Reading the Interface of a Nanobody with a Staphylococcal HTH Protein

The target is a helix-turn-helix (HTH) domain protein from Staphylococcus that binds the mecA promoter region. Every structure and outcome here comes from a model's prediction, and none from an experiment.

Target sequence: MDRQSFTDLIQTKFKMVRIEAGYTQDTMAQTIGLSKKTLVQIEKERVLPNWTTCISICALFRDSEVLNSTFGCDPLEIVSNNFKKSLCISKPCTNK

Starting nanobody (VHH): EVQLVESGGGLVQPGGSLRLSCAASGSISGINFQAWYRQAPGKGRELVAGINRDGEEVYADSVKGRFTISRDNAKNTLYLQMNSLRPEDTAVYYCAFHKRSSNYIRRRIYWGQGTLVTVSS

In silico complex, binder last:
Amino acid sequence: MDRQSFTDLIQTKFKMVRIEAGYTQDTMAQTIGLSKKTLVQIEKERVLPNWTTCISICALFRDSEVLNSTFGCDPLEIVSNNFKKSLCISKPCTNK
Amino acid sequence: EVQLVESGGGLVQPGGSLRLSCAASGSISGINFQAWYRQAPGKGRELVAGINRDGEEVYADSVKGRFTISRDNAKNTLYLQMNSLRPEDTAVYYCAFHKRSSNYIRRRIYWGQGTLVTVSS
Repeated sequence: MDRQSFTDLIQTKFKMVRIEAGYTQDTMAQTIGLSKKTLVQIEKERVLPNWTTCISICALFRDSEVLNSTFGCDPLEIVSNNFKKSLCISKPCTNK
Repeated sequence: EVQLVESGGGLVQPGGSLRLSCAASGSISGINFQAWYRQAPGKGRELVAGINRDGEEVYADSVKGRFTISRDNAKNTLYLQMNSLRPEDTAVYYCAFHKRSSNYIRRRIYWGQGTLVTVSS
């Protein structure tokens, strides 16, 4: 899954993850380090969440049934796989 | 402790309707999210519809406009009205109630046993 598709999925599922977790918009914003204004814009699908927000969602809501269903795997595996690719762009396939 | 019992599943033709019920017994104190999930054969479980304490509703895009979640707090019962059913709605449907403690960031989820919905021509 590329970074754009991952970001789009997080935006699309953002409100569902919040409501599933039982958070108000204020509590969610404080939990993930956003202003409430930015959170509202993400839930209206007017603003894409930035990369650090996407990582925060995956880490803090790792147990979310919404996220696990959306990715088909552990949300942190999605994040980890992108990190490993970034570190190994030129080397891992030629490992000798 | 909370015990959940789903009912209302069955076999229905495409375009048909079903109404699922989820009766809760025990204390529902501290429940902050009530929802229907479904799991099709060979797939993961997905949220279909949910409603929080304040009455905010969420729906999966695939069911929006066709399914309606509701509840009767006097009877401790959660409902899912499913209209315009399609073969891809075939799944085991689970009722779930989420409880969050003020002392923890995690929630406890109470699950029903599931009720099978089959949509077949």

Numbering runs sequentially along each chain rather than following an antibody scheme.

The starting nanobody sits against a helical stretch of the target. Its F33, in CDR1, lies on target I19 and E20. In CDR2, N52, E56 and V58 gather around target I19, with E56 also forming a salt bridge to target R18 and V58 reaching target M16. In CDR3, H98 rests on target E20, R107 pairs with the same glutamate, and R100 lies against target Y23.

The framework joins in: Y37 hydrogen-bonds to target E20, L47 covers target M16 and V66, and Y37, R45 and W111 meet target E65. Every edit is made to the nanobody, and each variant is compared with the baseline, the best design so far.

Does N52L improve complementarity with the target?

Prediction: No, binding worsens. The CDR2 asparagine rests on target I19, and with leucine the model cannot place the nanobody reliably. Leucine would seem a natural neighbor for isoleucine, and without a dependable structure the cause stays unclear. The baseline stands.

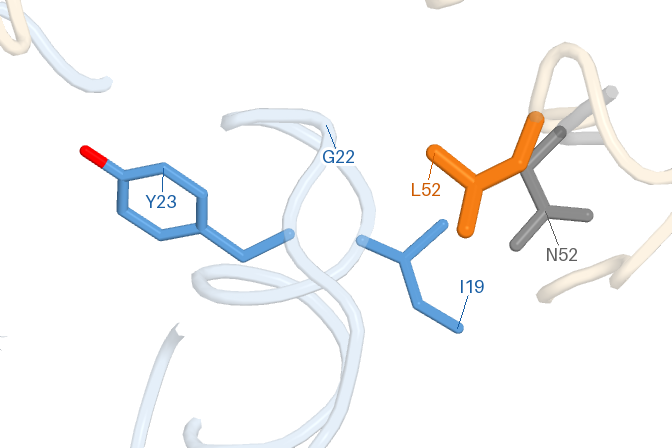
N52L near target I19, G22 and Y23, with the old side chain gray, the new one orange and target residues blue. The close-ups each come from a single predicted structure, whose polar contacts are dashed; the description keeps to bonds found in a majority of the models.

Does the F33S variant gain or lose affinity relative to the baseline?

Prediction: It gains a great deal. Where phenylalanine lies on target I19 and E20, serine hydrogen-bonds to the backbone of both. Carbonyls near the end of a helix often lack partners, and a small hydroxyl can probably reach them where a ring gets in the way. Nanobody R107 also trades its salt bridge with target E20 for contact with target A21. F33S enters the baseline.

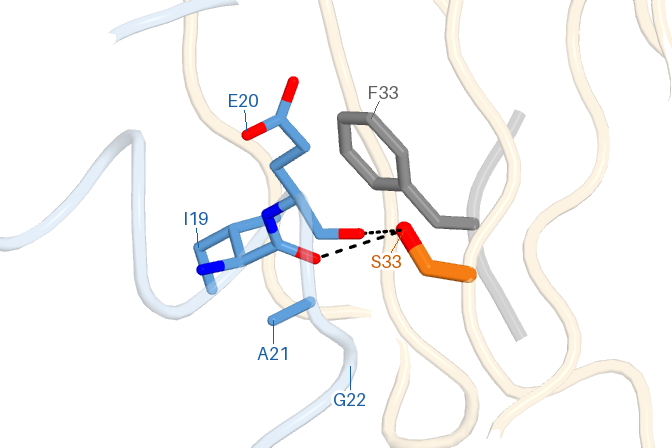
F33S beside target I19, E20, A21 and G22.

How does R107Y look for binding?

Prediction: Unremarkable, with binding about the same. The CDR3 arginine touches target A21. Tyrosine keeps that contact, reaches target D63, and hydrogen-bonds to target E20 and the backbone of target S64. Nanobody R100 and R106 gain polar contacts too. These additions may merely repay the cost of taking polar groups out of water. The edit is not kept.

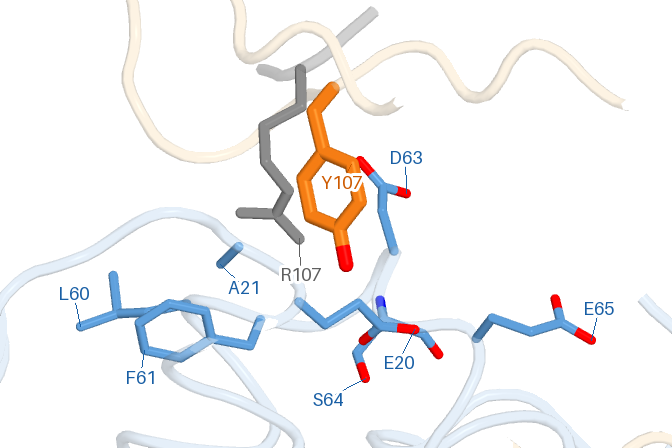
R107Y with target E20, A21, D63 and S64.

Is the Y104I variant a gain or a loss for binding?

Prediction: Seemingly neither. This CDR3 tyrosine has no lasting contact in the baseline, while isoleucine settles against target T31. One small contact at the periphery apparently adds little, so the tyrosine stays.

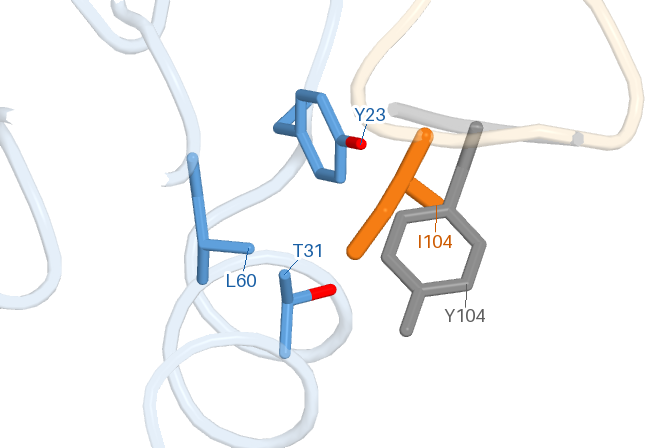
Y104I near target Y23, T31 and L60.

Would S33T strengthen the nanobody's grip?

Prediction: No, it weakens the grip. Threonine keeps the hydrogen bond to the backbone of target I19 but loses the one to target E20, pressing against both residues instead. Nanobody R45 also loses a hydrogen bond with target S69. The extra methyl group probably crowds the hydroxyl out of its best position. S33 is retained.

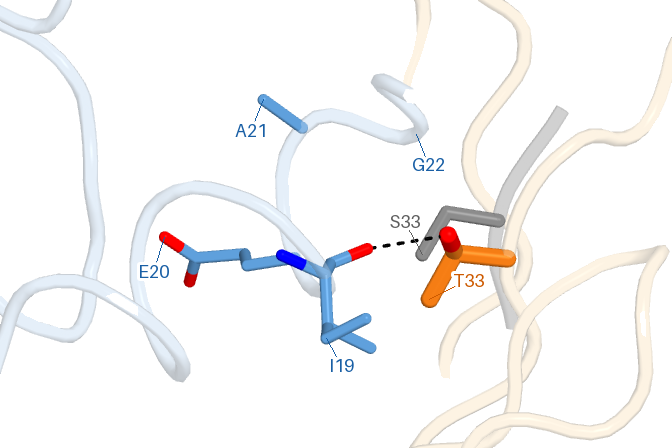
S33T beside target I19 and E20.

Do D54N, E56R and R107K together improve complementarity?

Prediction: No, binding is far worse. In the baseline, D54 grazes target T24, E56 pairs with target R18, and R107 touches target A21. The variant has no trustworthy bound arrangement. Putting an arginine opposite target R18 could turn attraction into repulsion, though no edit is isolated here. All three are dropped.

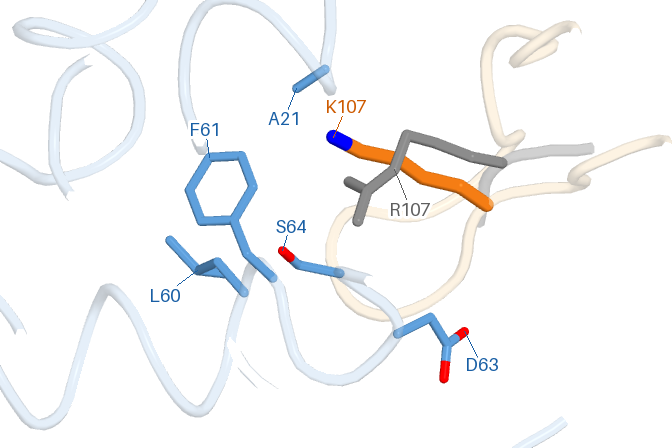
R107K near target A21, L60 and D63.

Does the I105Y variant gain or lose affinity?

Prediction: Neither; affinity is roughly conserved. The CDR3 isoleucine only brushes target L60, and tyrosine finds no consistent partner. This side chain seems to contribute little either way, and the baseline is unchanged.

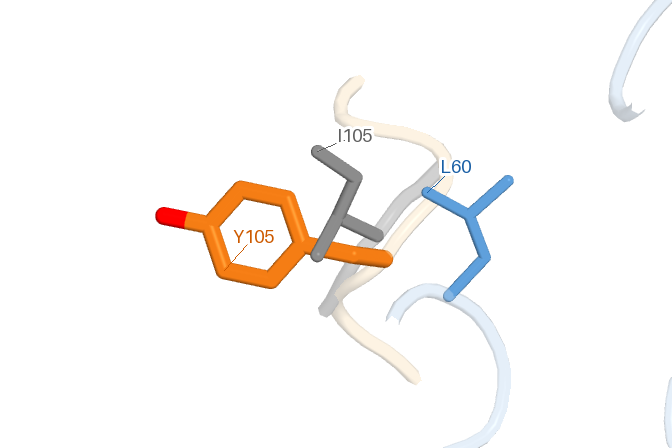
I105Y near target L60.

How does H98R look for binding?

Prediction: Promising, as binding improves. Histidine and arginine both lie against target E20, while the variant loses the nanobody's R45 bond to target S69 and its R107 contact with target A21. The contacts alone do not explain the gain. Arginine's dependable positive charge may suit the nearby glutamate better than a mostly neutral histidine does. H98R joins F33S in the baseline.

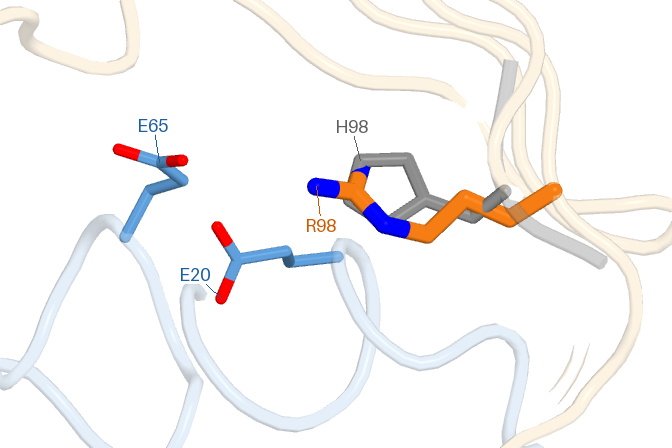
H98R with target E20 and E65.

Is S33E a gain or a loss?

Prediction: Seemingly a large loss. Serine's bonds to the backbone of target I19 and E20 give way to a complex the model cannot settle. Glutamate is longer, cannot donate those hydrogen bonds when charged, and would bring negative charge close to target E20, all plausible penalties. Serine stays.

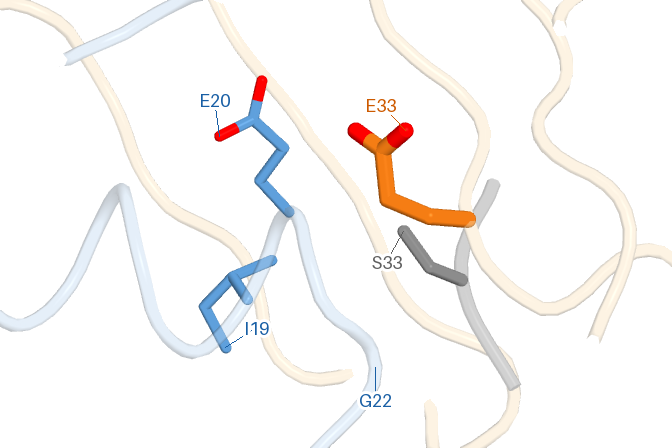
S33E near target I19, E20 and G22.

Would N32L tighten the nanobody's hold?

Prediction: No, the hold loosens. The CDR1 asparagine sits against target G22, whereas leucine only skims target A21 and G22. Nanobody S33 loses its bond to the backbone of target I19, and R100 leaves target Y23. The edit appears to unsettle its neighbors' contacts, and it is discarded.

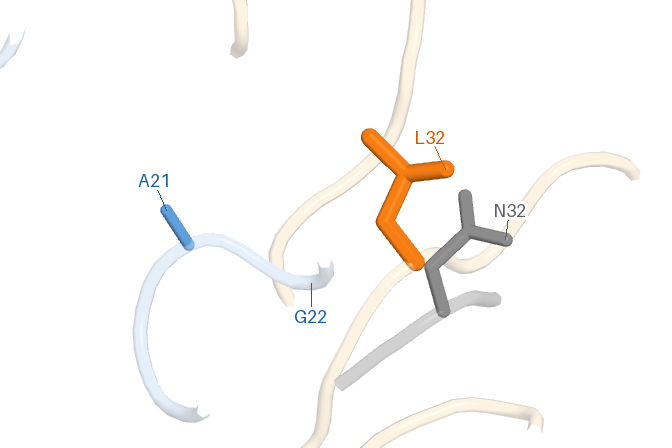
N32L beside target A21 and G22.

Does S33F improve the fit to the target?

Prediction: No, binding worsens sharply. The restored ring lies on target I19 and E20 but cannot replace serine's backbone hydrogen bonds. Nanobody N52 loses a bond to the backbone of target Y23, and R100 loses contact with that tyrosine. Bulk here seems to hold nearby residues off the target, so the preference for serine persists with R98 present. The baseline stands.

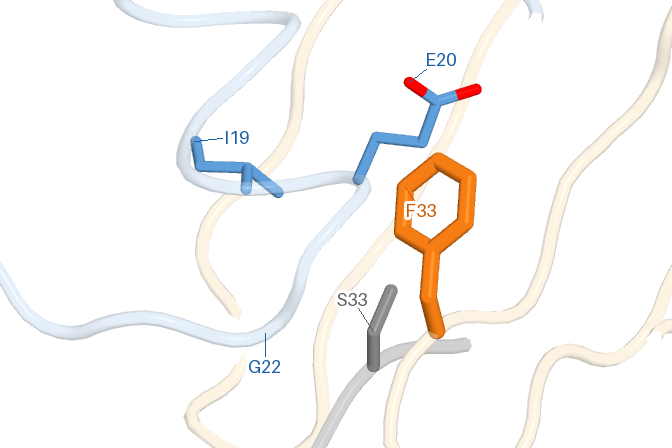
S33F against target I19, E20 and G22.

Does the E56F variant gain or lose affinity?

Prediction: It loses much of its affinity. The CDR2 glutamate forms a salt bridge with target R18 and leans on target I19; with phenylalanine, no reliable complex emerges. A ring might cover the isoleucine but cannot balance the arginine's charge, which suggests that the acid matters. E56 remains.

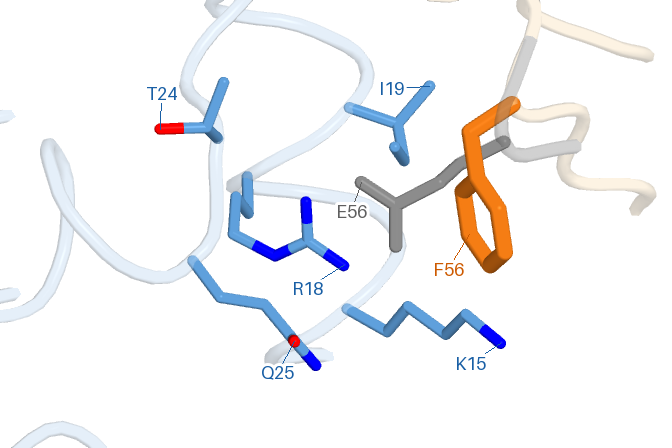
E56F near target K15, R18 and I19.

How do S33A, E56F and V58W look as a set?

Prediction: Very poor; binding deteriorates greatly, and the nanobody's placement becomes uncertain. Alanine removes the hydroxyl that bonds to the target backbone, phenylalanine removes the partner of target R18, and tryptophan puts a large ring where valine meets target M16 and I19. E56F is heavily penalized by itself, so the other two edits cannot be judged. None is kept.

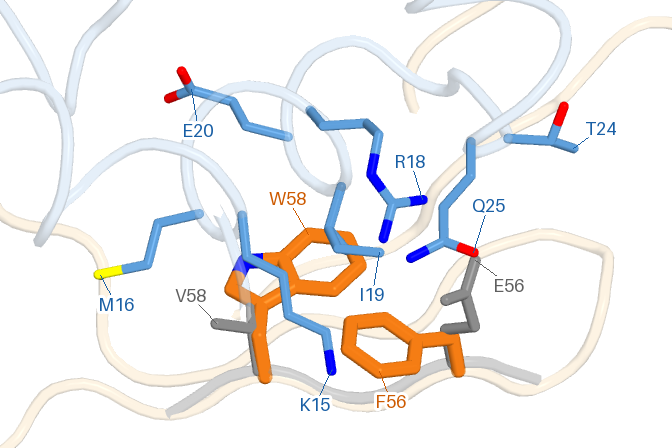
E56F and V58W, laid onto the earlier design's pose, with target M16, R18 and I19.

Is the variant with E56D, S102P and Y104L a gain or a loss?

Prediction: Seemingly a loss. Aspartate preserves the salt bridge with target R18 and the contact with target I19. In CDR3, proline gives up serine's contact with target F61, while leucine keeps the contact Y104 now has with target L60 and adds target Y23 and T31. Nanobody R45 and R107 gain polar contacts as well, so the decline is not obvious from the interface. Proline may constrain the loop, or the shorter acid may reach less comfortably. The set is dropped.

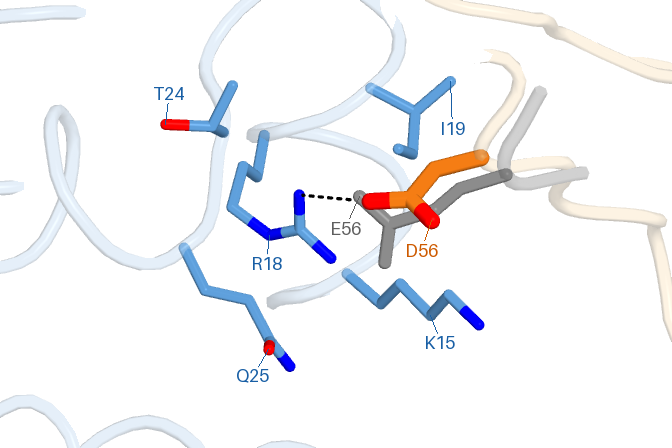
E56D with target K15, R18 and I19.

Would V58E strengthen the grip?

Prediction: No, it weakens it greatly. The CDR2 valine rests on target M16 and I19. Glutamate touches both and also target K15, but forms no salt bridge. Burying an unpaired charge against two hydrophobic side chains is probably costly. Valine stays.

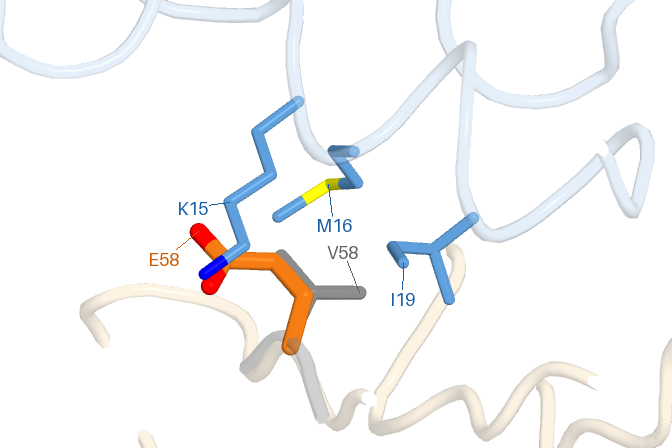
V58E against target K15, M16 and I19.

Do S33E, D54E and S101D improve complementarity?

Prediction: No, binding is far worse, with no dependable docking. In the baseline, S33 bonds to the target backbone, D54 grazes target T24, and S101 in CDR3 makes backbone-mediated hydrogen bonds with target A21 and Y23. More negative charge near target E20 could be unfavorable, but S33E alone causes a large loss, so little follows about its companions. The baseline is unchanged.

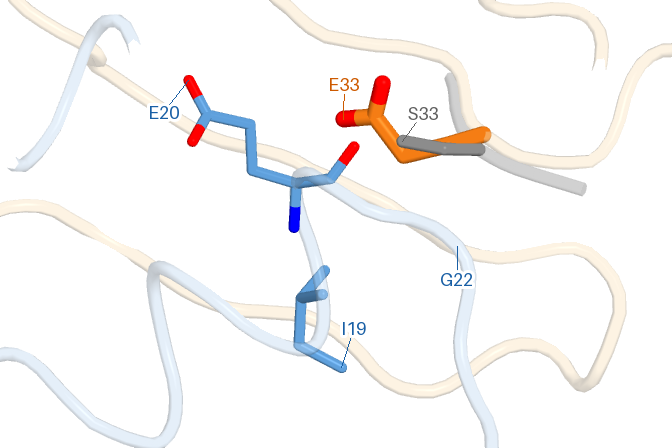
S33E with target I19, E20 and G22.

Does the variant with G50T, N52Q and N103M gain or lose affinity?

Prediction: It loses heavily, and its position on the target is unresolved. In the baseline, G50 just reaches target I19, N52 touches that residue and bonds to the backbone of target Y23, and N103 hydrogen-bonds to the backbone of target A59 and L60. Larger side chains could crowd target I19, and methionine lacks asparagine's amide, but these effects cannot be separated. All three edits are set aside.

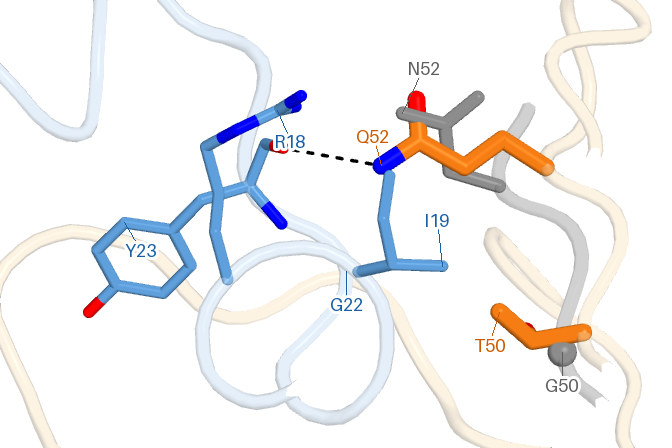
N52Q and G50T near target I19, G22 and Y23.

How do S29T, N52L and D54G look together?

Prediction: Promising, as binding improves. Position 29 in CDR1 stays clear of the target, and glycine at 54 gives up a faint contact with target T24. Leucine at 52 loses the bond to the backbone of target Y23 but spreads across target I19, G22 and Y23. Nanobody E56 gains a salt bridge with target K15, although it also approaches the like-charged target E43.

N52L alone is unfavorable in the starting design, so its effect appears to depend on context. The smaller S33 or the flexible G54 may make room for it, but no single edit can take the credit. All three enter the baseline.

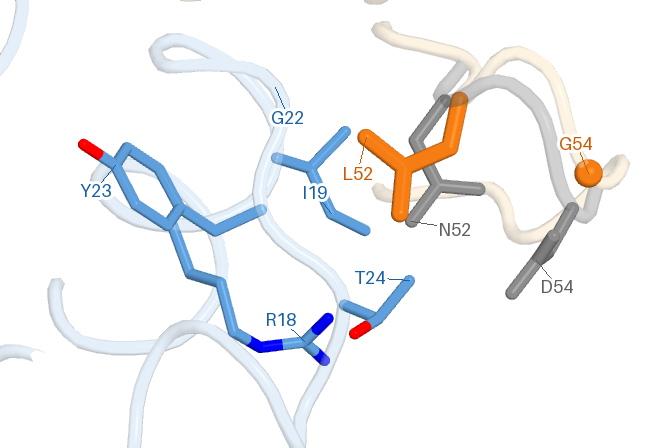
N52L and D54G with target I19, G22, Y23 and T24.

This baseline is the best design overall, carrying S29T, F33S, N52L, D54G and H98R. It is predicted to bind far better than the start, and its interface is modelled with confidence.

Final sequence: EVQLVESGGGLVQPGGSLRLSCAASGSITGINSQAWYRQAPGKGRELVAGILRGGEEVYADSVKGRFTISRDNAKNTLYLQMNSLRPEDTAVYYCAFRKRSSNYIRRRIYWGQGTLVTVSS

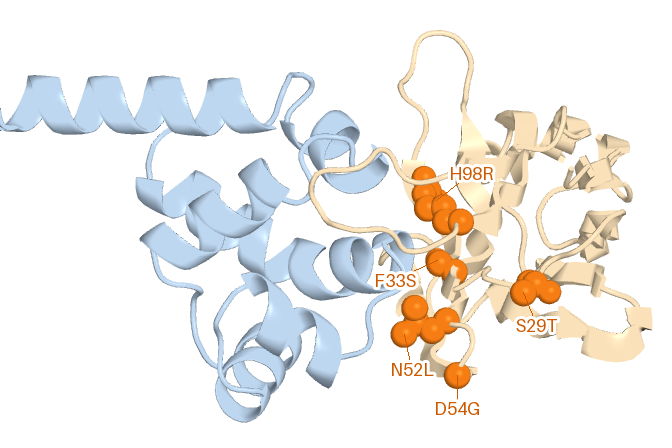
The whole final complex, with the target pale blue, the nanobody pale orange and side chains that differ from the start as orange spheres.

The predictions favor a binder centered on the target's K15 to E20 helical stretch and the loop beyond it. The clearest preference is serine at nanobody position 33, bonding to the backbone of target I19 and E20, with asparagine beside it at 32. Position 56 favors an acid facing target K15 and R18, and 58 a compact hydrophobic residue over target M16 and I19. Position 98 favors arginine, which forms a salt bridge with target E20 in the final model. Leucine at 52 is supported only alongside the other retained edits.

Framework Y37, L47 and W111 and CDR3 R100 also line the modelled interface, though they are untested, while single edits at 104, 105 and 107 make little difference. The predictions argue against bulk, branching or negative charge at 33, leucine at 32, replacing the acid at 56 with a ring, and burying an acid at 58. Added contacts alone do not bring a predicted gain; each side chain needs the size and polarity to suit the surface it meets.